# Nanobody variants against a gamma-butyrobetaine hydroxylase-like domain

How does a binder cover a surface where charged and nonpolar side chains lie close together? Burying nonpolar groups is generally favorable, but stripping water from a charge is costly unless a partner replaces it. This is the problem posed by our target, a gamma-butyrobetaine hydroxylase-like N-terminal domain-containing protein.

Target sequence: MVMEAHVSLTAIERSDEDCILRFADGASFRIGYLSIRKRCQCAKCKPRQANEQRRMEFEEEIERYMLEKPSVEVVGRYAIRLVWPTGCSSGIHSFTHLREIAEELGTGL

Starting nanobody: EVQLVESGGGLVQPGGSLRLSCAASGFTISSYEMSWVRQAPGKGLEWIGRIDTDGRTDYNPSLESLVTISRDNSKNTLYLQMNSLRAEDTATYYCARHKENFIVLDGLEGIAVWGQGTTVTVSS

The two are predicted to dock like this:
């Protein structure tokens, strides 16, 4: 099963604890910052998601953080970097990855 | 009360450079995400780029090599530097302020305040 990799993120509307992700095909999703943060793919965070034991410990650590609205940096034409005021600020999230997270953990609008 | 006023437009030869200014009043320019947008005669609006509250810039990939956005917080002014101008760059250029907490990556959704525009004509 292959998803099209061409669906771009067109906008992000940030609230205090969640955001709305808007995509080029017209789809929009509301998703919490914690849900995105737990799926960070940076070099520090990805190994911490390698198995269930590590993932549980990683997620418990992240839940103790008070996440605030991130700054957003566009990376090329395919990703964003989320810069969290607290915690990890190295995560690059491809538009495809964001769409997968939004479909899995977010609420369609 | 909130106002954006663009200036610096005019006639320029192909290959030339031009710096547009956008004077903001009624708010502190560094507190908002700002964009430049243009509209060529008979065409739709085209997003050029943005500058965020931390000063990070992001550009339309098709224009990235030709433009630079900057701001001077002491003058409450946003700038658009354009280089290597071509006839197709003839347009009205607008300064724009985003809605609070809304980030536009493509398109114009989320822009709340527009300037009146300044016209750039690239012609021999």
């Amino acid at each position: 099963m292959v998803m099209e990799a061409h669906v771009s993120l067109t906008a992000i509307e940030r609230s205090d604890e969640d955001c709305i992700l808007r995509f080029a095909d017209g789809a929009s999703f509301r998703i919490g910052y914690l849900s995105i943060r737990k799926r960070c793919q940076c070099a520090k965070c990805k190994p911490r998601q390698a198995n269930e034991q590590r993932r549980m410990e990683f997620e418990e650590e992240i839940e103790r953080y008070m996440l605030e609205k991130p700054s957003v940096e566009v990376v090329g034409r395919y990703a964003i970097r989320l810069v969290w005021p607290t915690g990890c600020s190295s995560g690059i999230h491809s538009f495809t990855h964001l769409r997968e997270i939004a479909e899995e953990l977010g609420t369609g609008l | 009360e909130v106002q954006l006023v663009e200036s610096g437009g005019g006639l320029v030869q192909p290959g030339g450079s031009l710096r547009l200014s956008c004077a903001a009043s009624g708010f502190t320019i560094s507190s908002y995400e700002m964009s430049w947008v243009r509209q060529a005669p008979g065409k739709g609006l085209e997003w050029i780029g943005r500058i965020d509250t931390d000063g990070r810039t992001d550009y339309n990939p098709s224009l990235e090599s030709l433009v630079t956005i900057s701001r001077d917080n002491s003058k409450n002014t946003l700038y658009l530097q354009m280089n290597s101008l071509r006839a197709e760059d003839t347009a009205t250029y607008y300064c724009a302020r985003h809605k609070e907490n809304f980030i536009v990556l493509d398109g114009l959704e989320g822009i709340a305040v527009w300037g009146q525009g300044t016209t750039v004509t690239v012609s021999s």

All structures and binding outcomes here are computed, not measured in the lab. Each variant is made from, and ranked against, the best design so far, called the parent. Numbering runs sequentially along each chain and follows no antibody scheme. Mutations are always in the binder, whose variable loops are called CDRs, and target residues are labelled as such.

## N101M/L105V

Q: In CDR3, a polar asparagine becomes methionine and a leucine shortens to valine. The starting design has no reliable placement on the target, so its contacts are unknown. If the binder carried N101M/L105V, would binding get stronger?

A: No, it is predicted to weaken instead. The variant cannot be placed reliably either, and the effects of the two mutations cannot be separated.

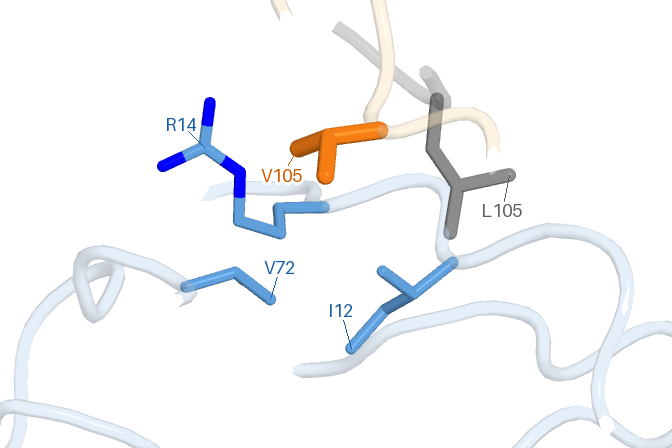
L105V near target I12, R14 and V72, with the old binder laid onto the new pose, the old side chain gray, the new one orange and target residues blue. Dashes in these pictures mark polar contacts in a single prediction; the discussion ignores those that don't recur across predictions.

## F102N/I103H

Q: Two hydrophobic CDR3 residues, with no known partners, become more polar. Which binds more strongly, F102N/I103H or the parent?

A: The parent is predicted to bind more strongly. Losing nonpolar surface may be the cause, but there is no dependable pose to confirm it.

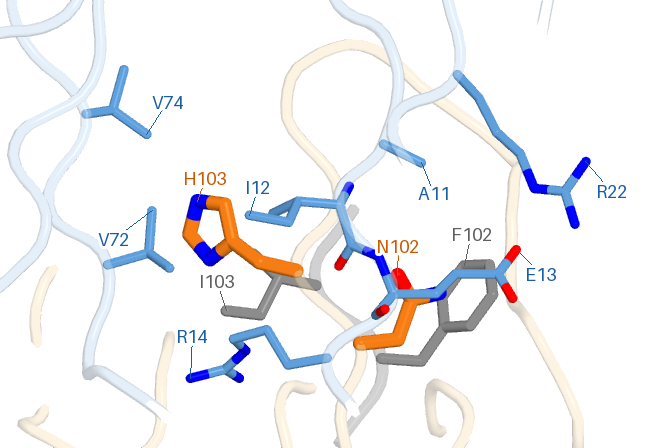
F102N/I103H with target A11, I12, E13, R14, R22, V72 and V74.

## V104Y/L105N

Q: Further along CDR3, valine becomes a bulky tyrosine and leucine a polar asparagine. Would you expect V104Y/L105N to help the binder engage the target?

A: No, it is expected to hinder engagement. The pose stays uncertain, and either added bulk or the lost leucine could be responsible.

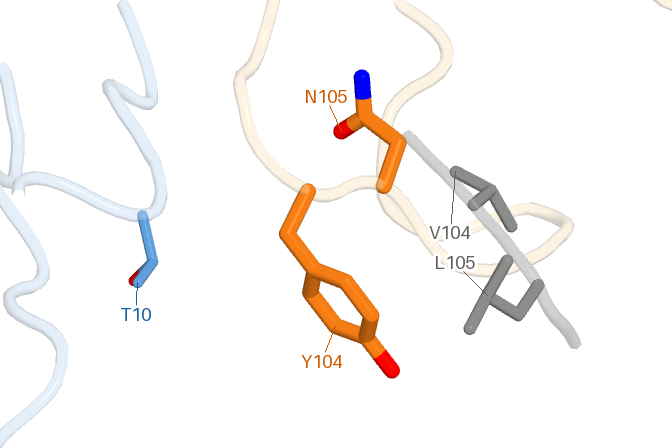
V104Y/L105N near target T10, with the old binder laid onto the new pose.

## F102K

Q: An aromatic ring in CDR3 gives way to a flexible, positively charged lysine. Pick the word for F102K binding: stronger or weaker?

A: Weaker, by prediction. No contacts can be assigned, but this single mutation suggests that position 102 prefers a nonpolar side chain.

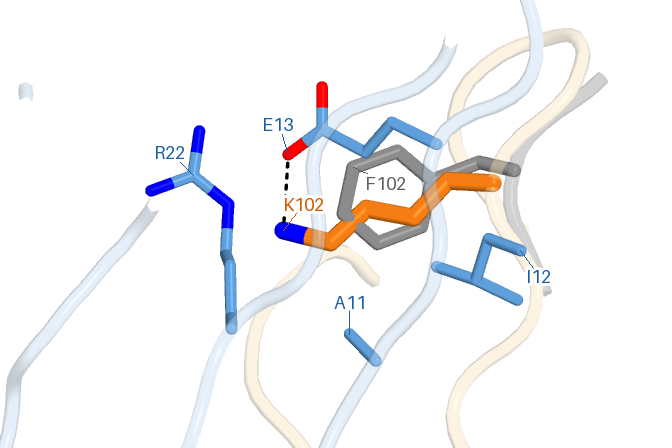
F102K with target A11, I12, E13 and R22.

## N101E

Q: Glutamate lengthens this CDR3 side chain and gives it a negative charge. Is N101E likely to hurt the interaction?

A: Yes, it is predicted to hurt. Without a trustworthy pose, we cannot tell whether length or charge is at fault.

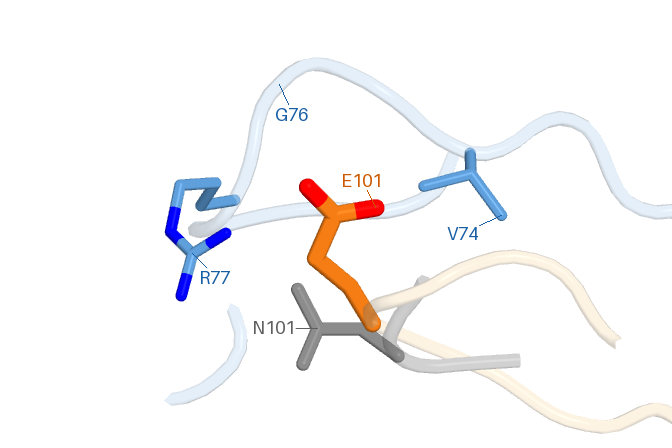
N101E near target V74, G76 and R77, with the old binder laid onto the new pose.

## I103E

Q: A branched hydrocarbon in CDR3 becomes an acid. Is I103E going to bind the target worse?

A: Yes, modelled binding is worse. Contacts remain unresolved, although a charge would be costly if this position has to be buried.

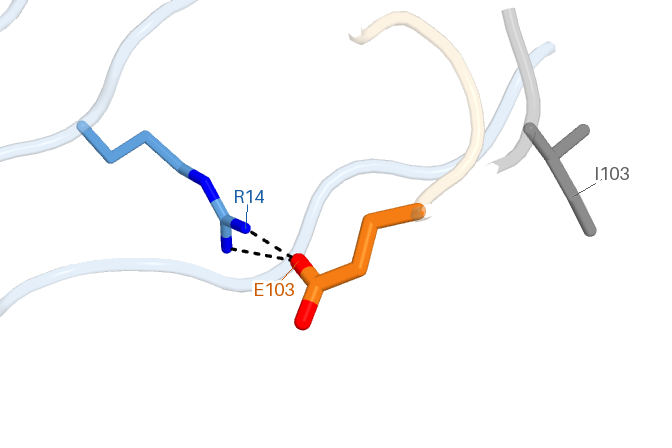
I103E near target R14, with the old binder laid onto the new pose.

## D106H

Q: A CDR3 aspartate becomes a larger, mostly neutral histidine. With D106H, would binding get stronger?

A: No, predicted binding stays about the same. The binder still has no settled position, and the parent is kept.

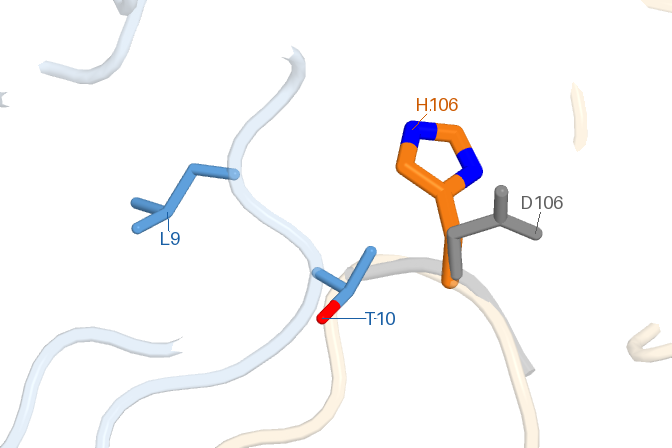
D106H with target L9 and T10.

## N101S

Q: Serine keeps this CDR3 position polar but shortens it and removes the amide. Which binds more strongly, N101S or the parent?

A: The parent ranks higher in predicted binding. Asparagine may offer a useful shape or hydrogen bond, though no reliable contacts are available to explain the result.

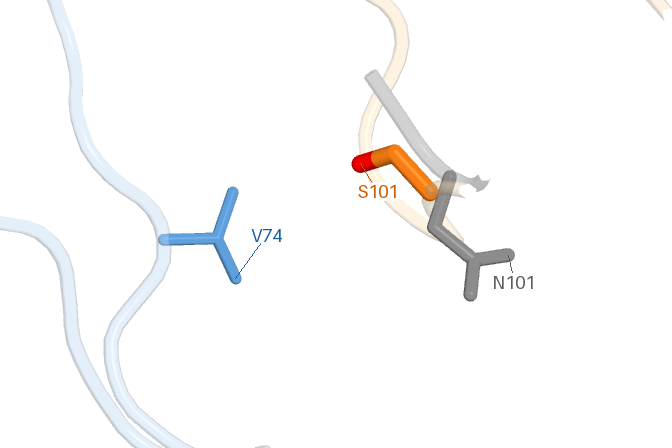
N101S near target V74, with the old binder laid onto the new pose.

## R56D

Q: In CDR2, an arginine with no known partner becomes aspartate, reversing its charge. Would you expect R56D to help engagement?

A: No, it is expected to hinder it. The pose is too uncertain to say why, and the starting design remains the parent.

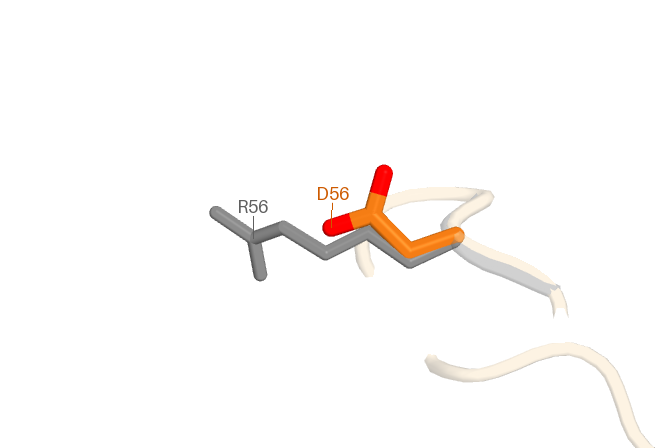
R56D, with the old binder laid onto the new pose and no target residue close enough to draw.

## D106S

Q: The CDR3 aspartate, whose contacts are unknown, now becomes a small, neutral serine. Is D106S binding stronger or weaker?

A: Stronger, by prediction, and D106S becomes the parent. The binder now takes a credible pose, with the S106 backbone hydrogen-bonded to the backbone of target T10. That bond does not use the side chain, so serine probably helps indirectly. Since histidine made little difference, small size may matter along with loss of the charge.

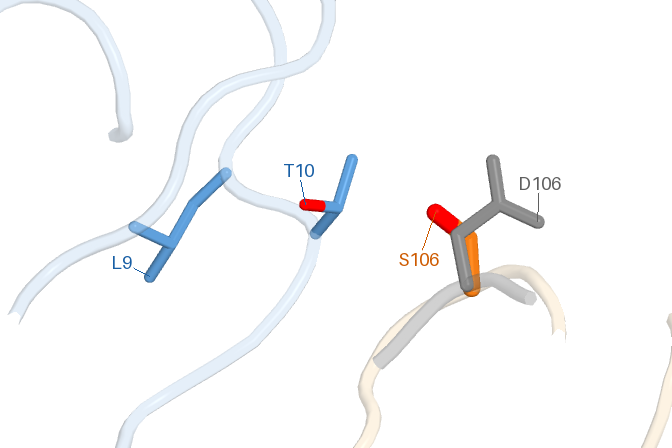
D106S with target L9 and T10.

## D54E

Q: D54 in CDR2 hydrogen-bonds to target S71. Glutamate keeps the charge but carries it one carbon further out. Is D54E likely to hurt the interaction?

A: No, the predicted interaction stays about the same. E54 has no lasting contact with the target, which suggests that the hydrogen bond contributes little. The parent keeps D54.

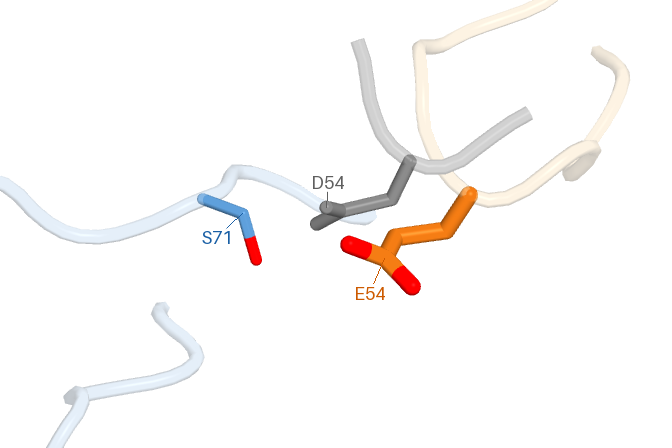
D54E with target S71.

## N101E/V104N

Q: N101 makes a backbone-to-backbone hydrogen bond with target R14, hydrogen-bonds to target K69 and rests against both. V104 only grazes target T10 and A11. Is N101E/V104N going to bind worse?

A: Yes, it is predicted to bind far worse, and the pose is no longer reliable. An acid near two basic residues looks attractive, but glutamate may be too long to fit there. N101E was also unfavorable alone in the starting design, though V104N may share the blame here.

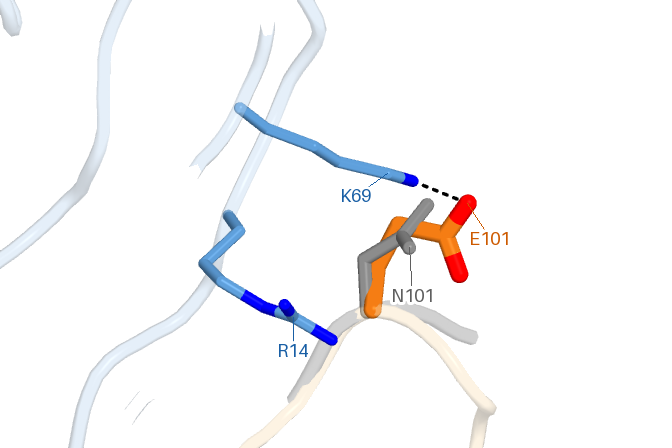
N101E with target R14 and K69.

## V104A

Q: Alanine trims two carbons from the valine that brushes target T10 and A11. If the binder carried V104A, would binding get stronger?

A: No, computed binding stays about the same. A104 touches the same residues just as lightly, so the extra bulk of valine seems dispensable. The backbone bond between binder S106 and target T10 disappears without evident cost, suggesting that this bond alone does not explain the benefit of D106S. V104 stays.

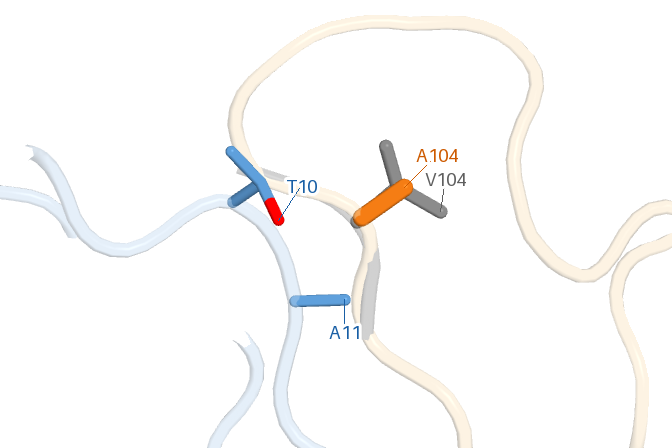
V104A with target T10 and A11.

## D58L

Q: D58 in CDR2 lies against target V74. Leucine branches at the same point as aspartate but is nonpolar. Which binds more strongly, D58L or the parent?

A: The variant is predicted to be far stronger. L58 lies against the same valine, so the partner is unchanged while the chemistry differs. The likely gain comes from covering a hydrophobic side chain with hydrocarbon, without having to pull water away from a carboxylate. The parent now carries D58L/D106S.

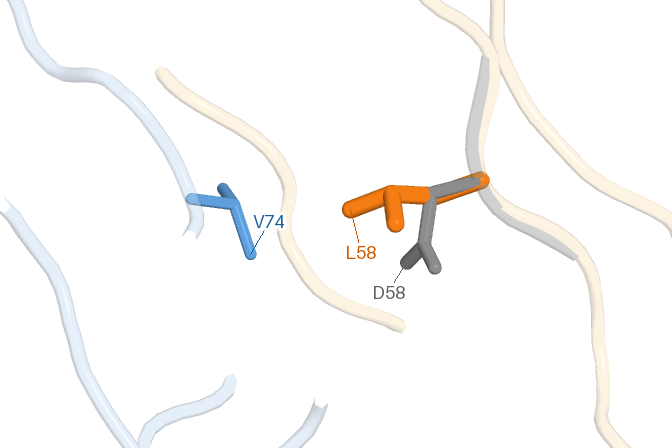
D58L near target V74, with the old binder laid onto the new pose.

## R56N

Q: R56 in CDR2 forms a salt bridge with target E73. Asparagine is shorter and neutral. Would you expect R56N to help engagement?

A: No, modelled engagement seems unaffected, and R56 stays. N56 makes no persistent target contact, so the salt bridge appears to be worth little. The earlier R56D penalty might reflect repulsion from target E73, but that variant had no dependable pose in which to check this.

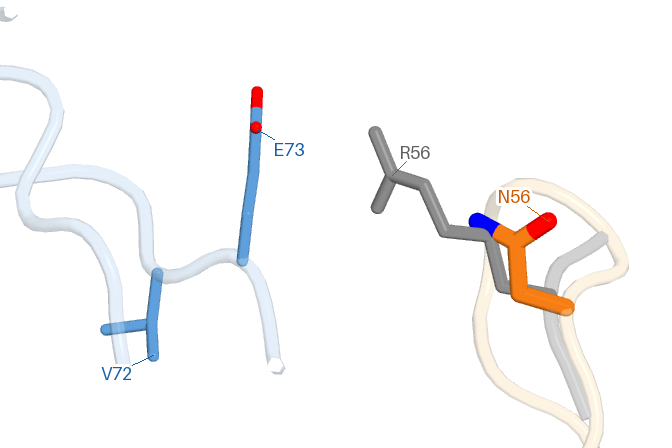
R56N with target V72 and E73.

## N101D/F102I

Q: N101 hydrogen-bonds to target K69 and to the backbone of target R14, while F102 rests on target A11 and E13. One becomes an acid of similar size, the other a smaller hydrophobe. Is N101D/F102I binding stronger or weaker?

A: Stronger, by prediction, and both mutations join the parent. D101 keeps the backbone bond and forms salt bridges with target R14 and K69, while I102 retains the ring's partners. Elsewhere, binder K99 now meets target E13, and binder E109 settles against target A11 but also nears the like charge of target E13.

Aspartate plausibly supplies charge at asparagine's length, which the longer glutamate cannot do. Neither mutation is tested alone, however, so the credit belongs to the pair.

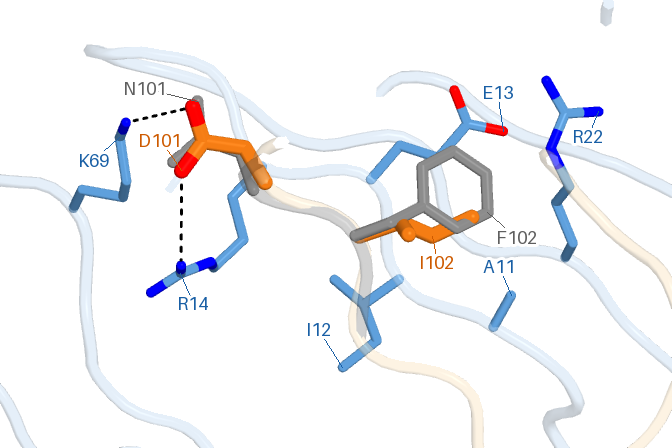
N101D/F102I with target A11, I12, E13, R14, R22 and K69.

## L58V

Q: L58 sits against target V74. Valine is also nonpolar but has a shorter reach. Is L58V likely to hurt the interaction?

A: Yes, it is predicted to hurt. V58 no longer holds a consistent contact with the target. Position 58 apparently needs enough length as well as hydrophobic character, so the parent keeps leucine.

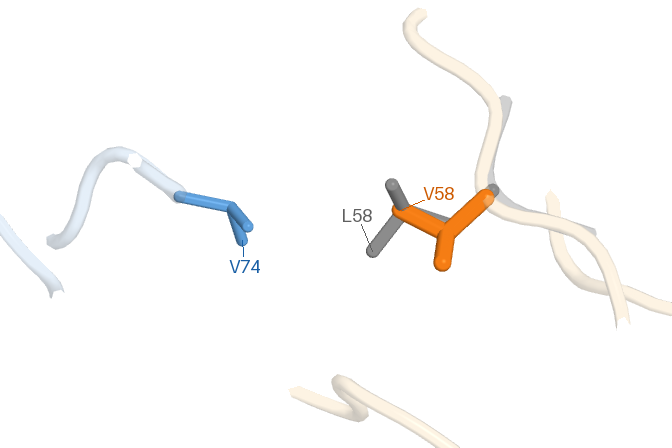
L58V with target V74.

## S106E/E109D

Q: In CDR3, S106 shares a backbone hydrogen bond with target T10. E109 lies against target A11 and R22, forms a salt bridge with that arginine and sits near the negative target E13. Is S106E/E109D going to bind worse?

A: Yes, predicted binding is worse, and the parent stands. E106 keeps the backbone bond. D109 still touches target R22 but loses the salt bridge and the target A11 contact, although it also escapes the nearby like charge. Binder I103 shifts its packing from target R14 to target I12. The shorter acid at 109 or the return of negative charge at 106 could each explain the decline.

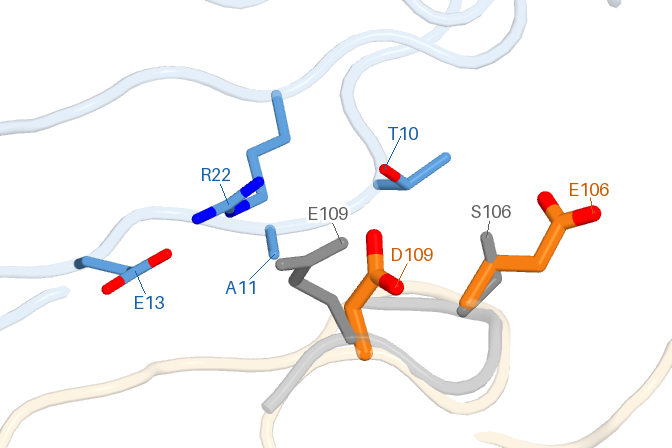
S106E/E109D with target T10, A11, E13 and R22.

## The best design: D58L/N101D/F102I/D106S

This design ranks far above the start in predicted binding, and its modelled interface is moderately confident.

Final sequence: EVQLVESGGGLVQPGGSLRLSCAASGFTISSYEMSWVRQAPGKGLEWIGRIDTDGRTLYNPSLESLVTISRDNSKNTLYLQMNSLRAEDTATYYCARHKEDIIVLSGLEGIAVWGQGTTVTVSS

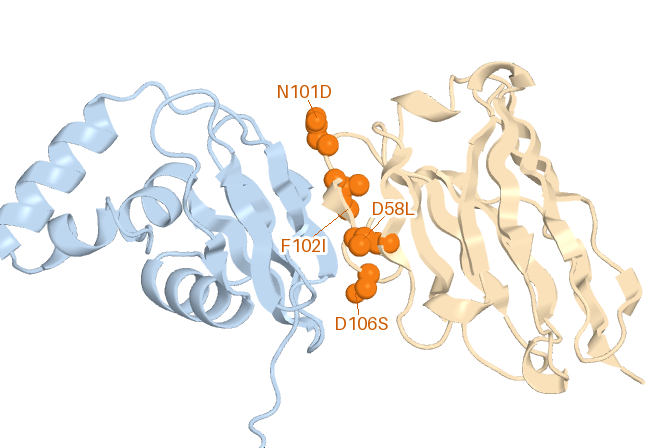
The whole final complex, with the target pale blue, the binder pale orange and the side chains of D58L/N101D/F102I/D106S as orange spheres.

## What this target wants from a binder

The predictions favor a CDR3 that pairs its backbone with a target strand: binder D101 with target R14, I103 with target I12, and L105 and S106 with target T10. Nonpolar side chains accompany this pairing. Binder I102 covers target A11 and E13, I103 meets target R14 and V72, and L105 nestles among target L9, T10, V74 and F95. Support for leucine at 105 is less direct, since it was only changed in double mutants.

In CDR2, the predictions favor a hydrophobic residue at 58 long enough to reach target V74. At 106 in CDR3, they favor a small, neutral serine.

Charges are best matched in both sign and reach. Binder D101, favored together with I102, pairs with target R14 and K69, while E109 pairs with target R22 and K99 with target E13. Binder framework residues P61 and E64 meet target R77, although they, like K99, were never varied.

The predictions tolerate glutamate at 54, asparagine at 56 and alanine at 104. They argue against aspartate at 56, aspartate or valine at 58, glutamate or serine at 101, lysine at 102, glutamate at 103 and, probably, either acid at 106.